The target is a thioredoxin domain-containing protein from Lachnospiraceae: MMYNDGESMRNDGESMRIEVKQYGSETCAPCVAIRRKLEEWQRAHPTVKYSYLPIEVHQEEAAQKGILSVPTVIAEIDGTEVARESGYFSLDKMLARLERYMKMAGETEL

The starting binder is an antibody Fv with heavy and light variable domains: VH: EVTLKESGPALVKPTQTLTLTCTFSGFPSPLIIIGYGWIRQPPGKALEWLANIYNNDKKYYNPSLKNRLTISKDTSKNQVVLTMTNMDPVDTATYYCARGLGDPRGVWGQGTMVTVSS VL: DIQMTQSPSSLSASVGDRVTITCLASEDVDDLLAWYQQKPGKAPKLLIYAADLLESGVPSRFSGSGSGTDYTLTISSLQPEDFATYYCQQAKEGLVTFGGGTKVEIK

The two are predicted to dock like this:
């Protein structure tokens, strides 16, 4: 079947896939605080998939993503990175960027 | 991967209407915001955005050129078309089409030079 | 519509120099800002999207920073292949504006 560029990659009514991935470590106290905030935020945004990824057991993925330190939080829309923060950062500001991207993508897609 | 190619006249007389076609081939890469745009660049000058058309057929035009531009897409032909009316010598430029303008994995065509002259 | 003021319009630099280019938007563009590199006779190439994210295959000496109305592209150690013209682009609300460009020339 020939793939037609310019058609939606998603069916009408199908939601875009939004993920927030947090890379952390058992010995990282800031990672615990970020995880707690992201779990709370995710409950208010139930269409977003949140994953906590300890680097101790996700070493290949962390290397492929270029994770150099923890905490690192990556936000993706349909597999494309739209935000990344590491170390000391404003989680609220990062999440606001993601929400604005989601809004713009939704307004031009659906 | 996807490639884009602009086609249309190399020479247009003043007052004529320019029609440019952007043809896509290959398999498209994932984008955050699926859309197609036209950008021009006069020789030696800055890039100037003309128009975008998005996957849901929403259309946006450069406000200073809005009265002269029409953008459309034909998904059955893998094409995006720009029409620009009342051409003038100042419109002489290289015209580019792009998919996913400003987004990662976006693609630009090689550009087509359009000269507007008597 | 949003105006983008890019500075400087040109600069001369040597290999190894740190180069900084700025874009000022007339209003907050919500980090929906991209940076492009363009060499003569070629289409622009995306370097940075979402203000500070690096496009795949772009060397790590390129970085973006800023927020709101003020954005910066930095080349940490200029290489011979980096002599080119650079453009910023905002895409807030579906409308697109490019900066006026910055030509980086060899000293």
């Amino acid at each position: 079947m020939m793939y037609n560029d310019g058609e939606s990659m998603r069916n009408d009514g199908e939601s875009m896939r939004i993920e927030v991935k947090q890379y952390g470590s058992e010995t990282c106290a800031p990672c615990v605080a970020i995880r707690r905030k992201l779990e709370e935020w995710q409950r208010a945004h139930p269409t977003v998939k949140y994953s906590y990824l300890p680097i101790e057991v996700h070493q290949e993925e962390a290397a492929q993503k270029g994770i150099l330190s923890v905490p690192t939080v990556i936000a993706e829309i349909d597999g494309t990175e739209v935000a990344r923060e590491s170390g000391y950062f404003s989680l609220d500001k990062m999440l606001a960027r993601l929400e604005r991207y989601m809004k713009m993508a939704g307004e031009t897609e659906l | 991967e996807v490639t884009l190619k602009e086609s249309g006249p190399a020479l247009v007389k003043p007052t004529q209407t320019l029609t440019l076609t952007c043809t896509f081939s290959g398999f498209p890469s994932p984008l955050i915001i699926i859309g197609y745009g036209w950008i021009r660049q006069p020789p030696g000058k800055a890039l100037e955005w003309l128009a975008n058309i998005y996957n849901n057929d929403k259309k946006y035009y450069n406000p200073s050129l809005k009265n002269r531009l029409t953008i459309s897409k034909d998904t059955s032909k893998n094409q995006v078309v720009l029409t620009m009316t009342n051409m003038d010598p100042v419109d002489t430029a290289t015209y580019y089409c792009a998919r996913g303008l400003g987004d990662p994995r976006g693609v630009w065509g090689q550009g087509t030079m359009v000269t507007v002259s008597s | 519509d949003i105006q983008m003021t890019q500075s400087p319009s040109s600069l001369s630099a040597s290999v190894g120099d740190r180069v900084t280019i700025t874009c000022l938007a007339s209003e907050d563009v919500d980090d929906l800002l991209a940076w492009y590199q363009q060499k003569p006779g070629k289409a622009p190439k995306l370097l940075i999207y979402a203000a500070d994210l690096l496009e795949s295959g772009v060397p790590s000496r390129f970085s973006g920073s800023g927020s709101g109305t003020d954005y910066t592209l930095t080349i940490s150690s200029l290489q011979p292949e980096d002599f080119a013209t650079y453009y910023c682009q905002q895409a807030k609300e579906g409308l697109v504006t490019f900066g006026g460009g910055t030509k980086v020339e060899i000293k």

Numbering runs sequentially along each chain, and binder residues are marked heavy or light. All structures and binding outcomes here are computational predictions rather than measurements.

The site combines a helical stretch of the target, from K93 to E109, with the strands and turn from I77 to E85. Light D30, D31 and D52 form salt bridges with target R100 or R97, while heavy I32 and I33 rest on a largely nonpolar surface that includes target I77, V82, Y101 and M104. Each step changes one residue of the parent sequence, the best design up to that point.

The first change, light G94I in CDR-L3, is predicted to destabilize the complex. The glycine only grazes target M104, and the variant cannot be placed reliably on the target. A branched side chain may crowd this spot or restrict the loop's backbone.

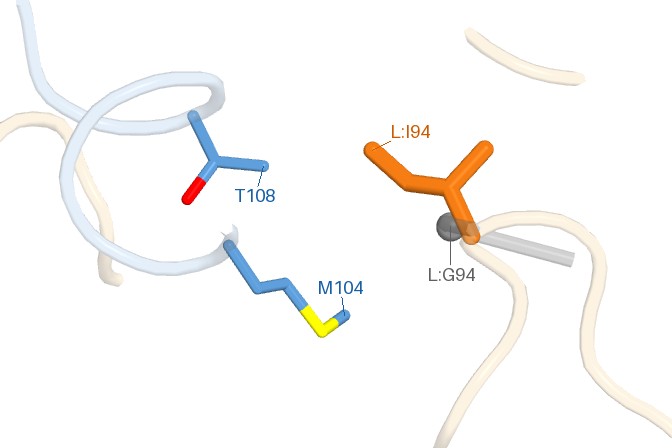
Light G94I is overlaid on the parent pose near target M104 and T108, with the old residue gray, the new one orange and target residues blue. Dashes in these pictures mark polar contacts in a single prediction; the text counts only contacts that most of the models share.

Predicted binding is reduced by light Y49K, in the framework. The tyrosine hydrogen bonds to the backbone of target E81, whereas the lysine variant has no dependable pose. Lysine can donate hydrogen bonds too, but its flexible chain may be a poor substitute for a rigid ring.

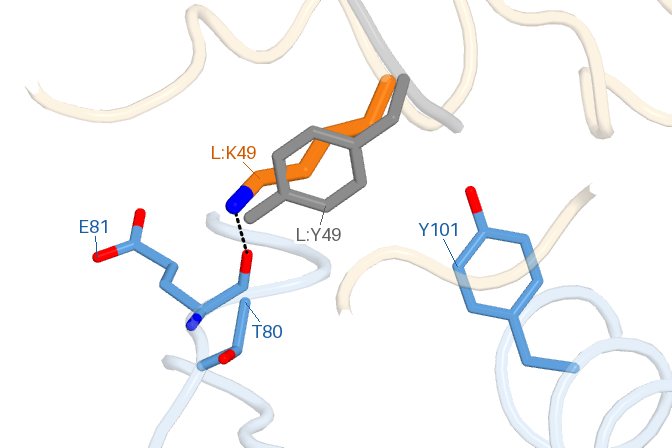
Light Y49K is shown with target T80, E81 and Y101.

Light L32G, in CDR-L1, reduces predicted binding. Leucine lies against the ring of target Y101, and glycine has no side chain to offer it. Lost packing is a likely cause, although the variant's arrangement is uncertain.

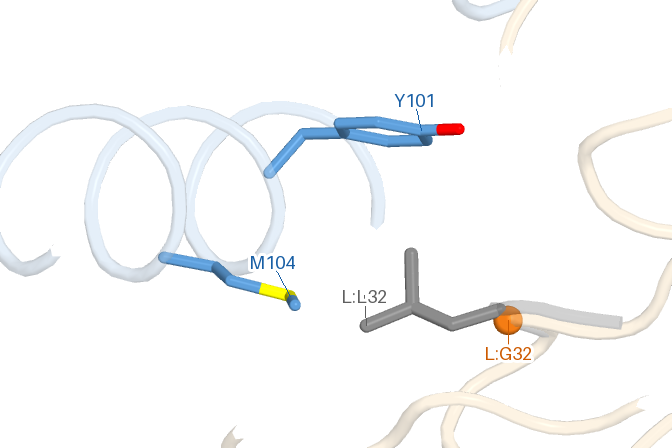
Light L32G is overlaid on the parent pose beside target Y101 and M104.

In CDR-L2, light L53D is predicted to destabilize the complex. Leucine covers target E81 and V82. The new contacts are unresolved, but a carboxylate would plausibly be unwelcome between an acidic residue and a nonpolar one.

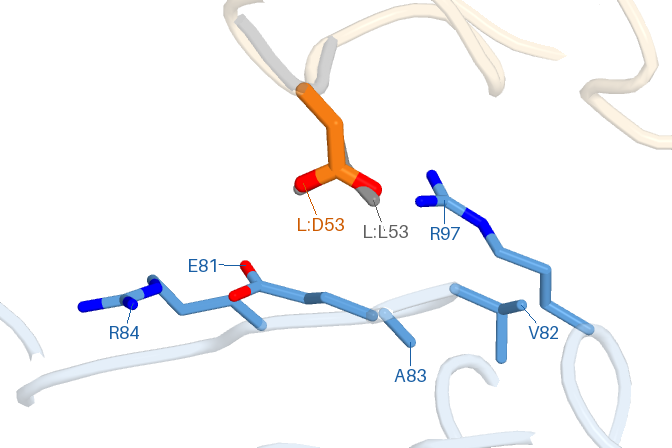
Light L53D is overlaid on the parent pose near target E81, V82 and A83.

With heavy P28K, in CDR-H1, predicted binding is essentially unchanged. Proline has no consistent target partner in this parent, while lysine rests against target E7 without forming a salt bridge. The extra contact brings no evident benefit, and the parent sequence keeps proline.

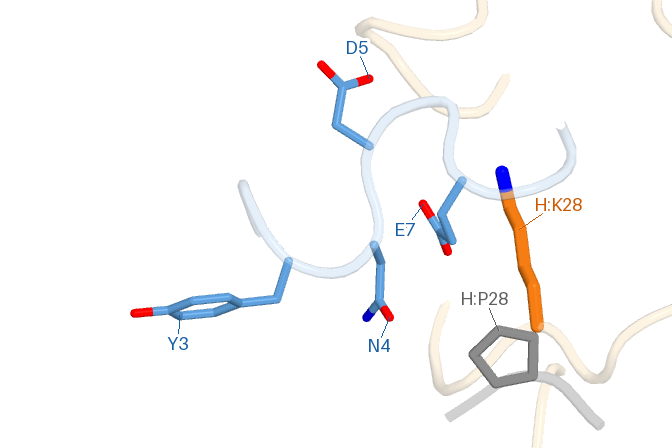
Heavy P28K appears beside target N4, D5 and E7.

Heavy Y36F, in the same loop, reduces predicted binding. Tyrosine merely brushes target D5, yet removing its hydroxyl leaves the pose uncertain. So slight a contact does not explain the result, and the hydroxyl may instead support the binder's own structure.

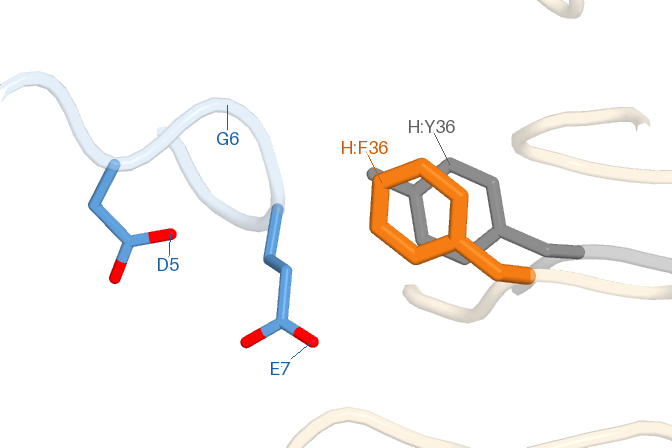
Heavy Y36F is shown with target D5, G6 and E7.

Light K92D, in CDR-L3, is predicted to stabilize the complex. Lysine has no lasting contact with the target, but aspartate forms a salt bridge with target R100. The binder shifts, the backbones of light D28 and V29 gain hydrogen bonds to that arginine, and light A50 meets target R97. The charge reversal appears to suit this basic face of the helix, and the variant becomes the parent sequence.

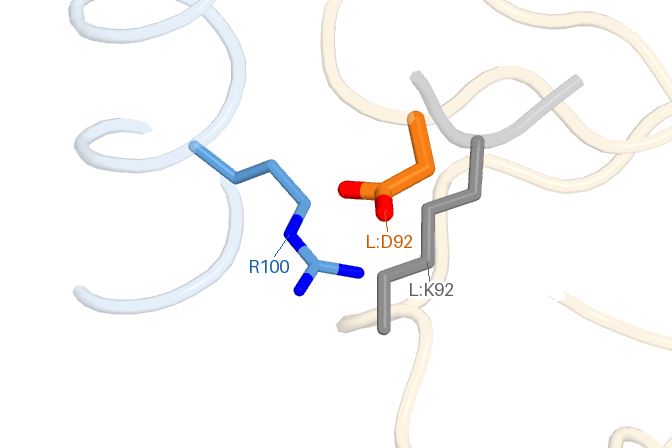
Light K92D is shown next to target R100.

Light Y49P greatly reduces predicted binding. Proline cannot reproduce the tyrosine's hydrogen bond to the backbone of target E81, and it may also distort the framework. No trustworthy pose emerges to separate these possibilities.

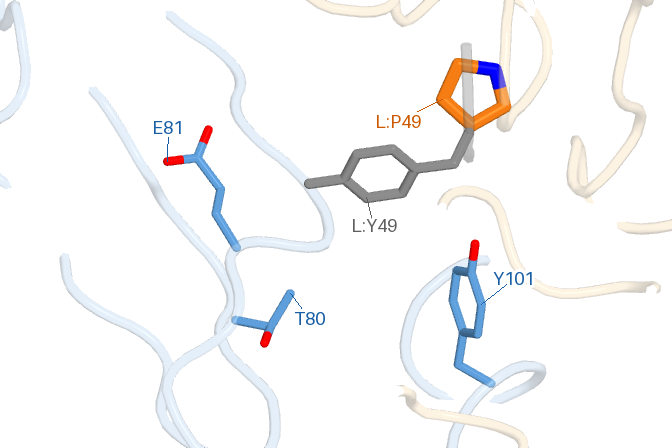
Light Y49P appears with target T80, E81 and Y101.

The next step, heavy I34R in CDR-H1, is predicted to destabilize the complex. Isoleucine hydrogen bonds through its backbone to target E109, while arginine forms salt bridges with target D78 and E109. The binder moves and gains some light chain packing, but heavy I33 leaves target A105, and heavy N56 and K58 lose hydrogen bonds to the backbone of target T108 and E107. The new salt bridges seem not to repay this disruption at the end of the helix.

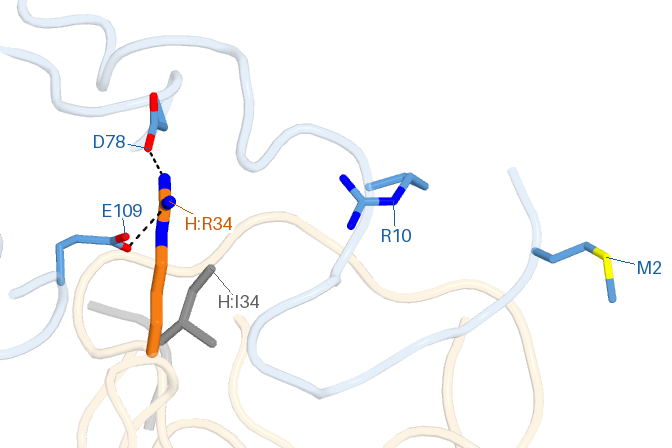
Heavy I34R is shown among target R10, D78 and E109.

For heavy I32V, predicted binding is reduced. Isoleucine nestles among target I77, T80, V82 and Y101, with a backbone hydrogen bond to target R10. Valine instead meets target V70 in a shifted pose, and heavy I33 and N56 also lose contacts. Although only one carbon smaller, valine may fill the original hollow too poorly to anchor the loop.

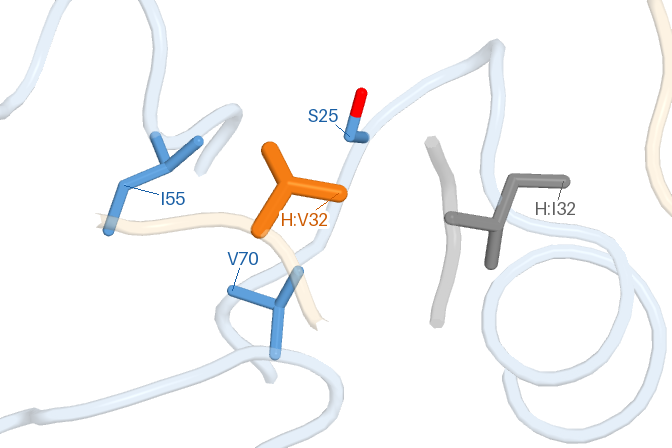
Heavy I32V is shown near target S25, I55 and V70, with the parent binder overlaid on the new pose.

With light D30W, in CDR-L1, predicted binding is greatly improved. Both residues lie against target A96 and R100, but tryptophan gives up the aspartate's salt bridge. As the pose adjusts, light E93 joins light D92 in pairing with target R100, heavy N55 settles against target E109, and the backbone hydrogen bonds from light D28 and V29 disappear. The broad indole probably covers the alanine and the arginine's long side chain better, while CDR-L3 satisfies the charge. This change joins light K92D in the parent sequence.

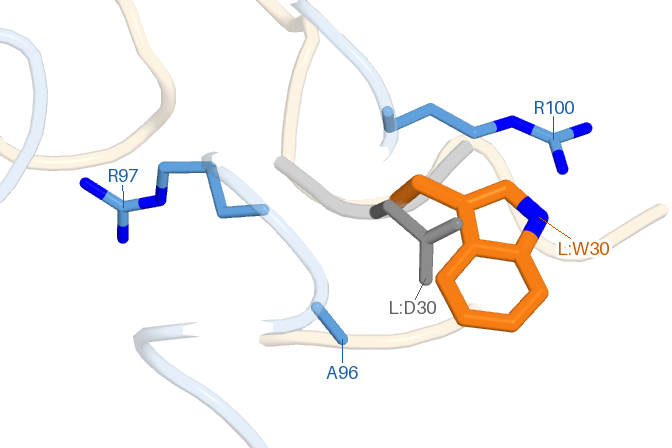
Light D30W is shown against target A96, R97 and R100.

Light L32M is predicted to destabilize the complex. Methionine touches target R100 and Y101, just as leucine now does. Elsewhere, heavy I32 gains a backbone hydrogen bond to target R10, but heavy K58 loses its bond to target E107 and light D52 its salt bridge with target R97. The longer, more flexible side chain may subtly alter how the binder sits.

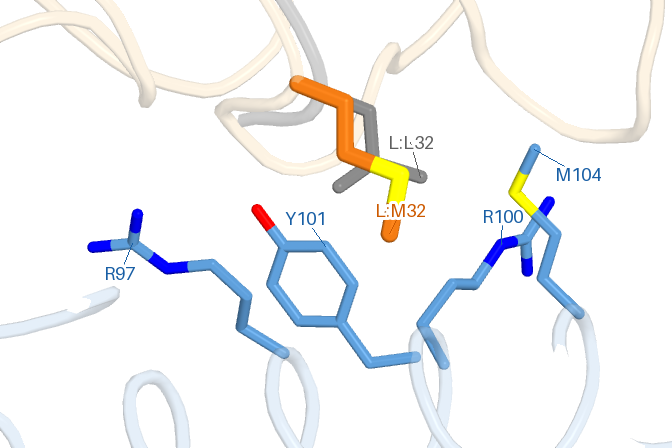
Light L32M appears among target R97, R100, Y101 and M104.

Predicted binding is sharply reduced by light Y49S, and the variant's placement is unreliable. Serine keeps a hydroxyl but is probably too short to reach the backbone of target E81 as tyrosine does. Together with lysine and proline, it suggests that this position depends on the ring's bulk and reach.

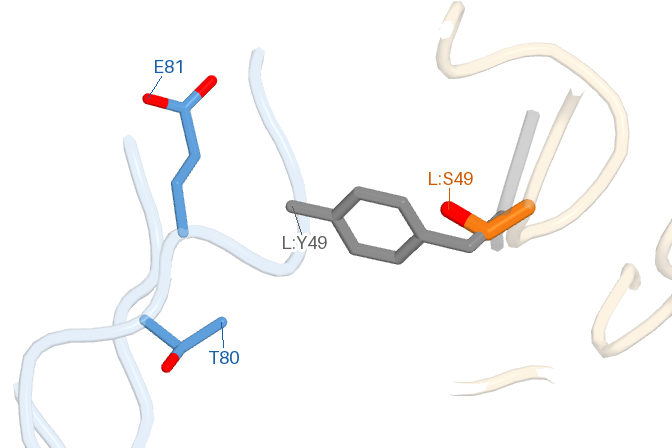
Light Y49S is shown beside target T80 and E81.

Light D52E, in CDR-L2, reduces predicted binding. Either acid pairs with target R97 and sits near the like charge of target E85. With glutamate, however, the backbone of light A50 loses its hydrogen bond to target R97, so the extra length may hold the arginine in a less useful position.

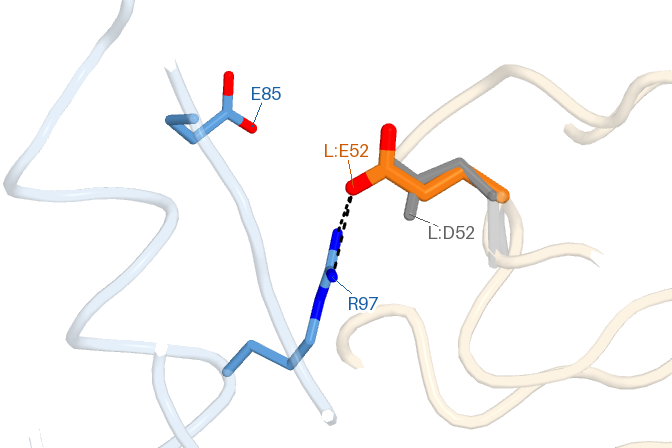
Light D52E appears with target E85 and R97.

Heavy P30A, in CDR-H1, is predicted to destabilize the complex severely. The contacts offer no explanation, since proline has no regular target partner and the variant has no clear pose. Proline's constrained backbone may shape the loop that presents heavy I32 and I33.

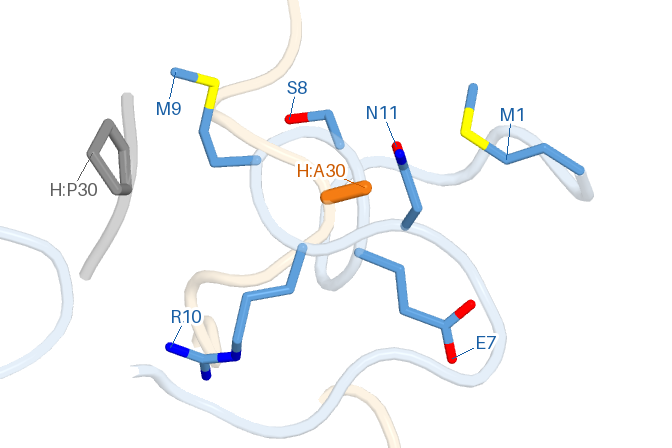
Heavy P30A is overlaid on the parent pose near target E7, S8, M9 and R10.

Heavy Y36S greatly reduces predicted binding. Tyrosine makes no persistent target contact in this parent, and the serine variant cannot be positioned with confidence. Because phenylalanine also falls short, both ring and hydroxyl may help organize the binder.

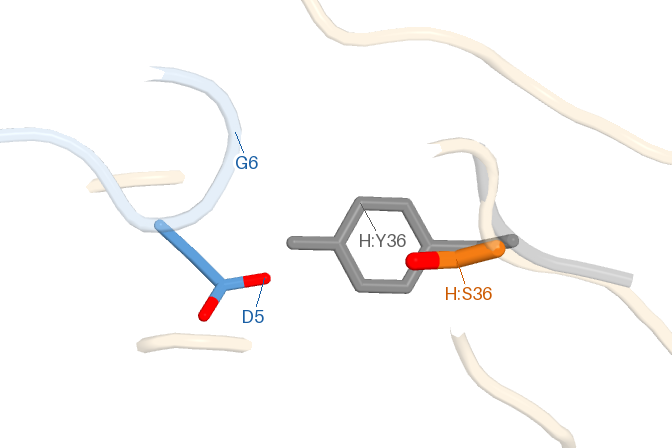
Heavy Y36S is overlaid on the parent pose beside target D5 and G6.

In CDR-H2, heavy Y54I is predicted to destabilize the complex substantially. Tyrosine lies across target M104 and T108. The new geometry is uncertain, but branched isoleucine presumably cannot replace a flat aromatic surface there.

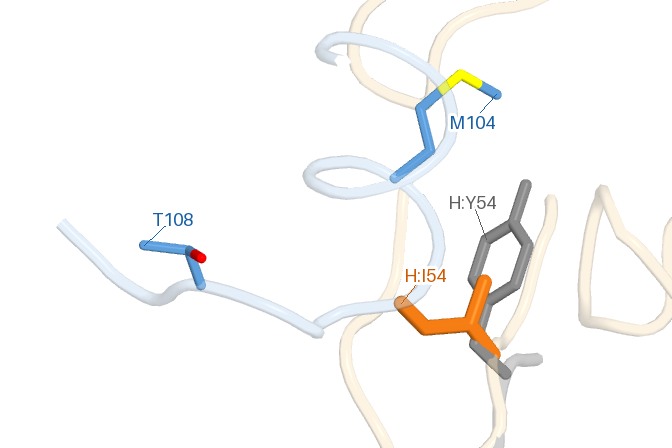
Heavy Y54I is shown with target M104 and T108.

The best design carries light K92D and light D30W, with a confidently modelled interface and predicted binding greatly improved over the start: VH: EVTLKESGPALVKPTQTLTLTCTFSGFPSPLIIIGYGWIRQPPGKALEWLANIYNNDKKYYNPSLKNRLTISKDTSKNQVVLTMTNMDPVDTATYYCARGLGDPRGVWGQGTMVTVSS VL: DIQMTQSPSSLSASVGDRVTITCLASEDVWDLLAWYQQKPGKAPKLLIYAADLLESGVPSRFSGSGSGTDYTLTISSLQPEDFATYYCQQADEGLVTFGGGTKVEIK

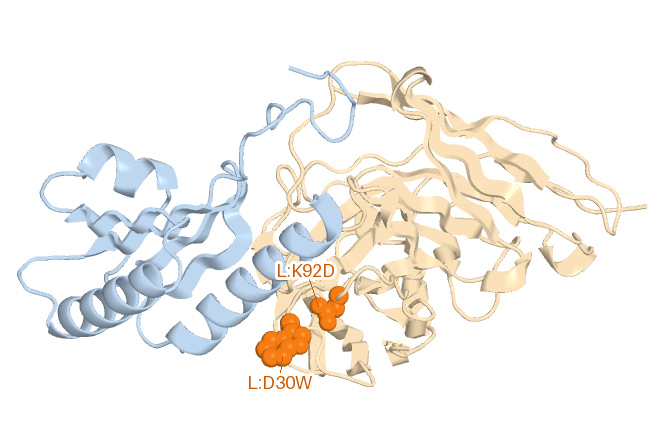
The whole final complex shows the target in pale blue and the binder in pale orange, with the side chains changed by light D30W and K92D as orange spheres.

Against this target, the predictions favor surrounding target R100 with both packing and negative charge: a large aromatic at light 30 and acids at light 92 and 93. Acids at light 31 and 52 engage target R97, with the shorter aspartate preferred at light 52. The surface around target V82 and Y101 is best served by isoleucine at heavy 32 and leucines at light 32 and 53. Tyrosine is favored at light 49, reaching the target strand's backbone, and at heavy 54, covering the helix along with heavy I33.

The predictions also favor keeping heavy P30, heavy Y36 and light G94, despite their scant target contact. They argue against shrinking or charging the nonpolar anchors, and against adding salt bridges at the expense of the hydrogen bonds from heavy N56 and K58 to the end of the target helix.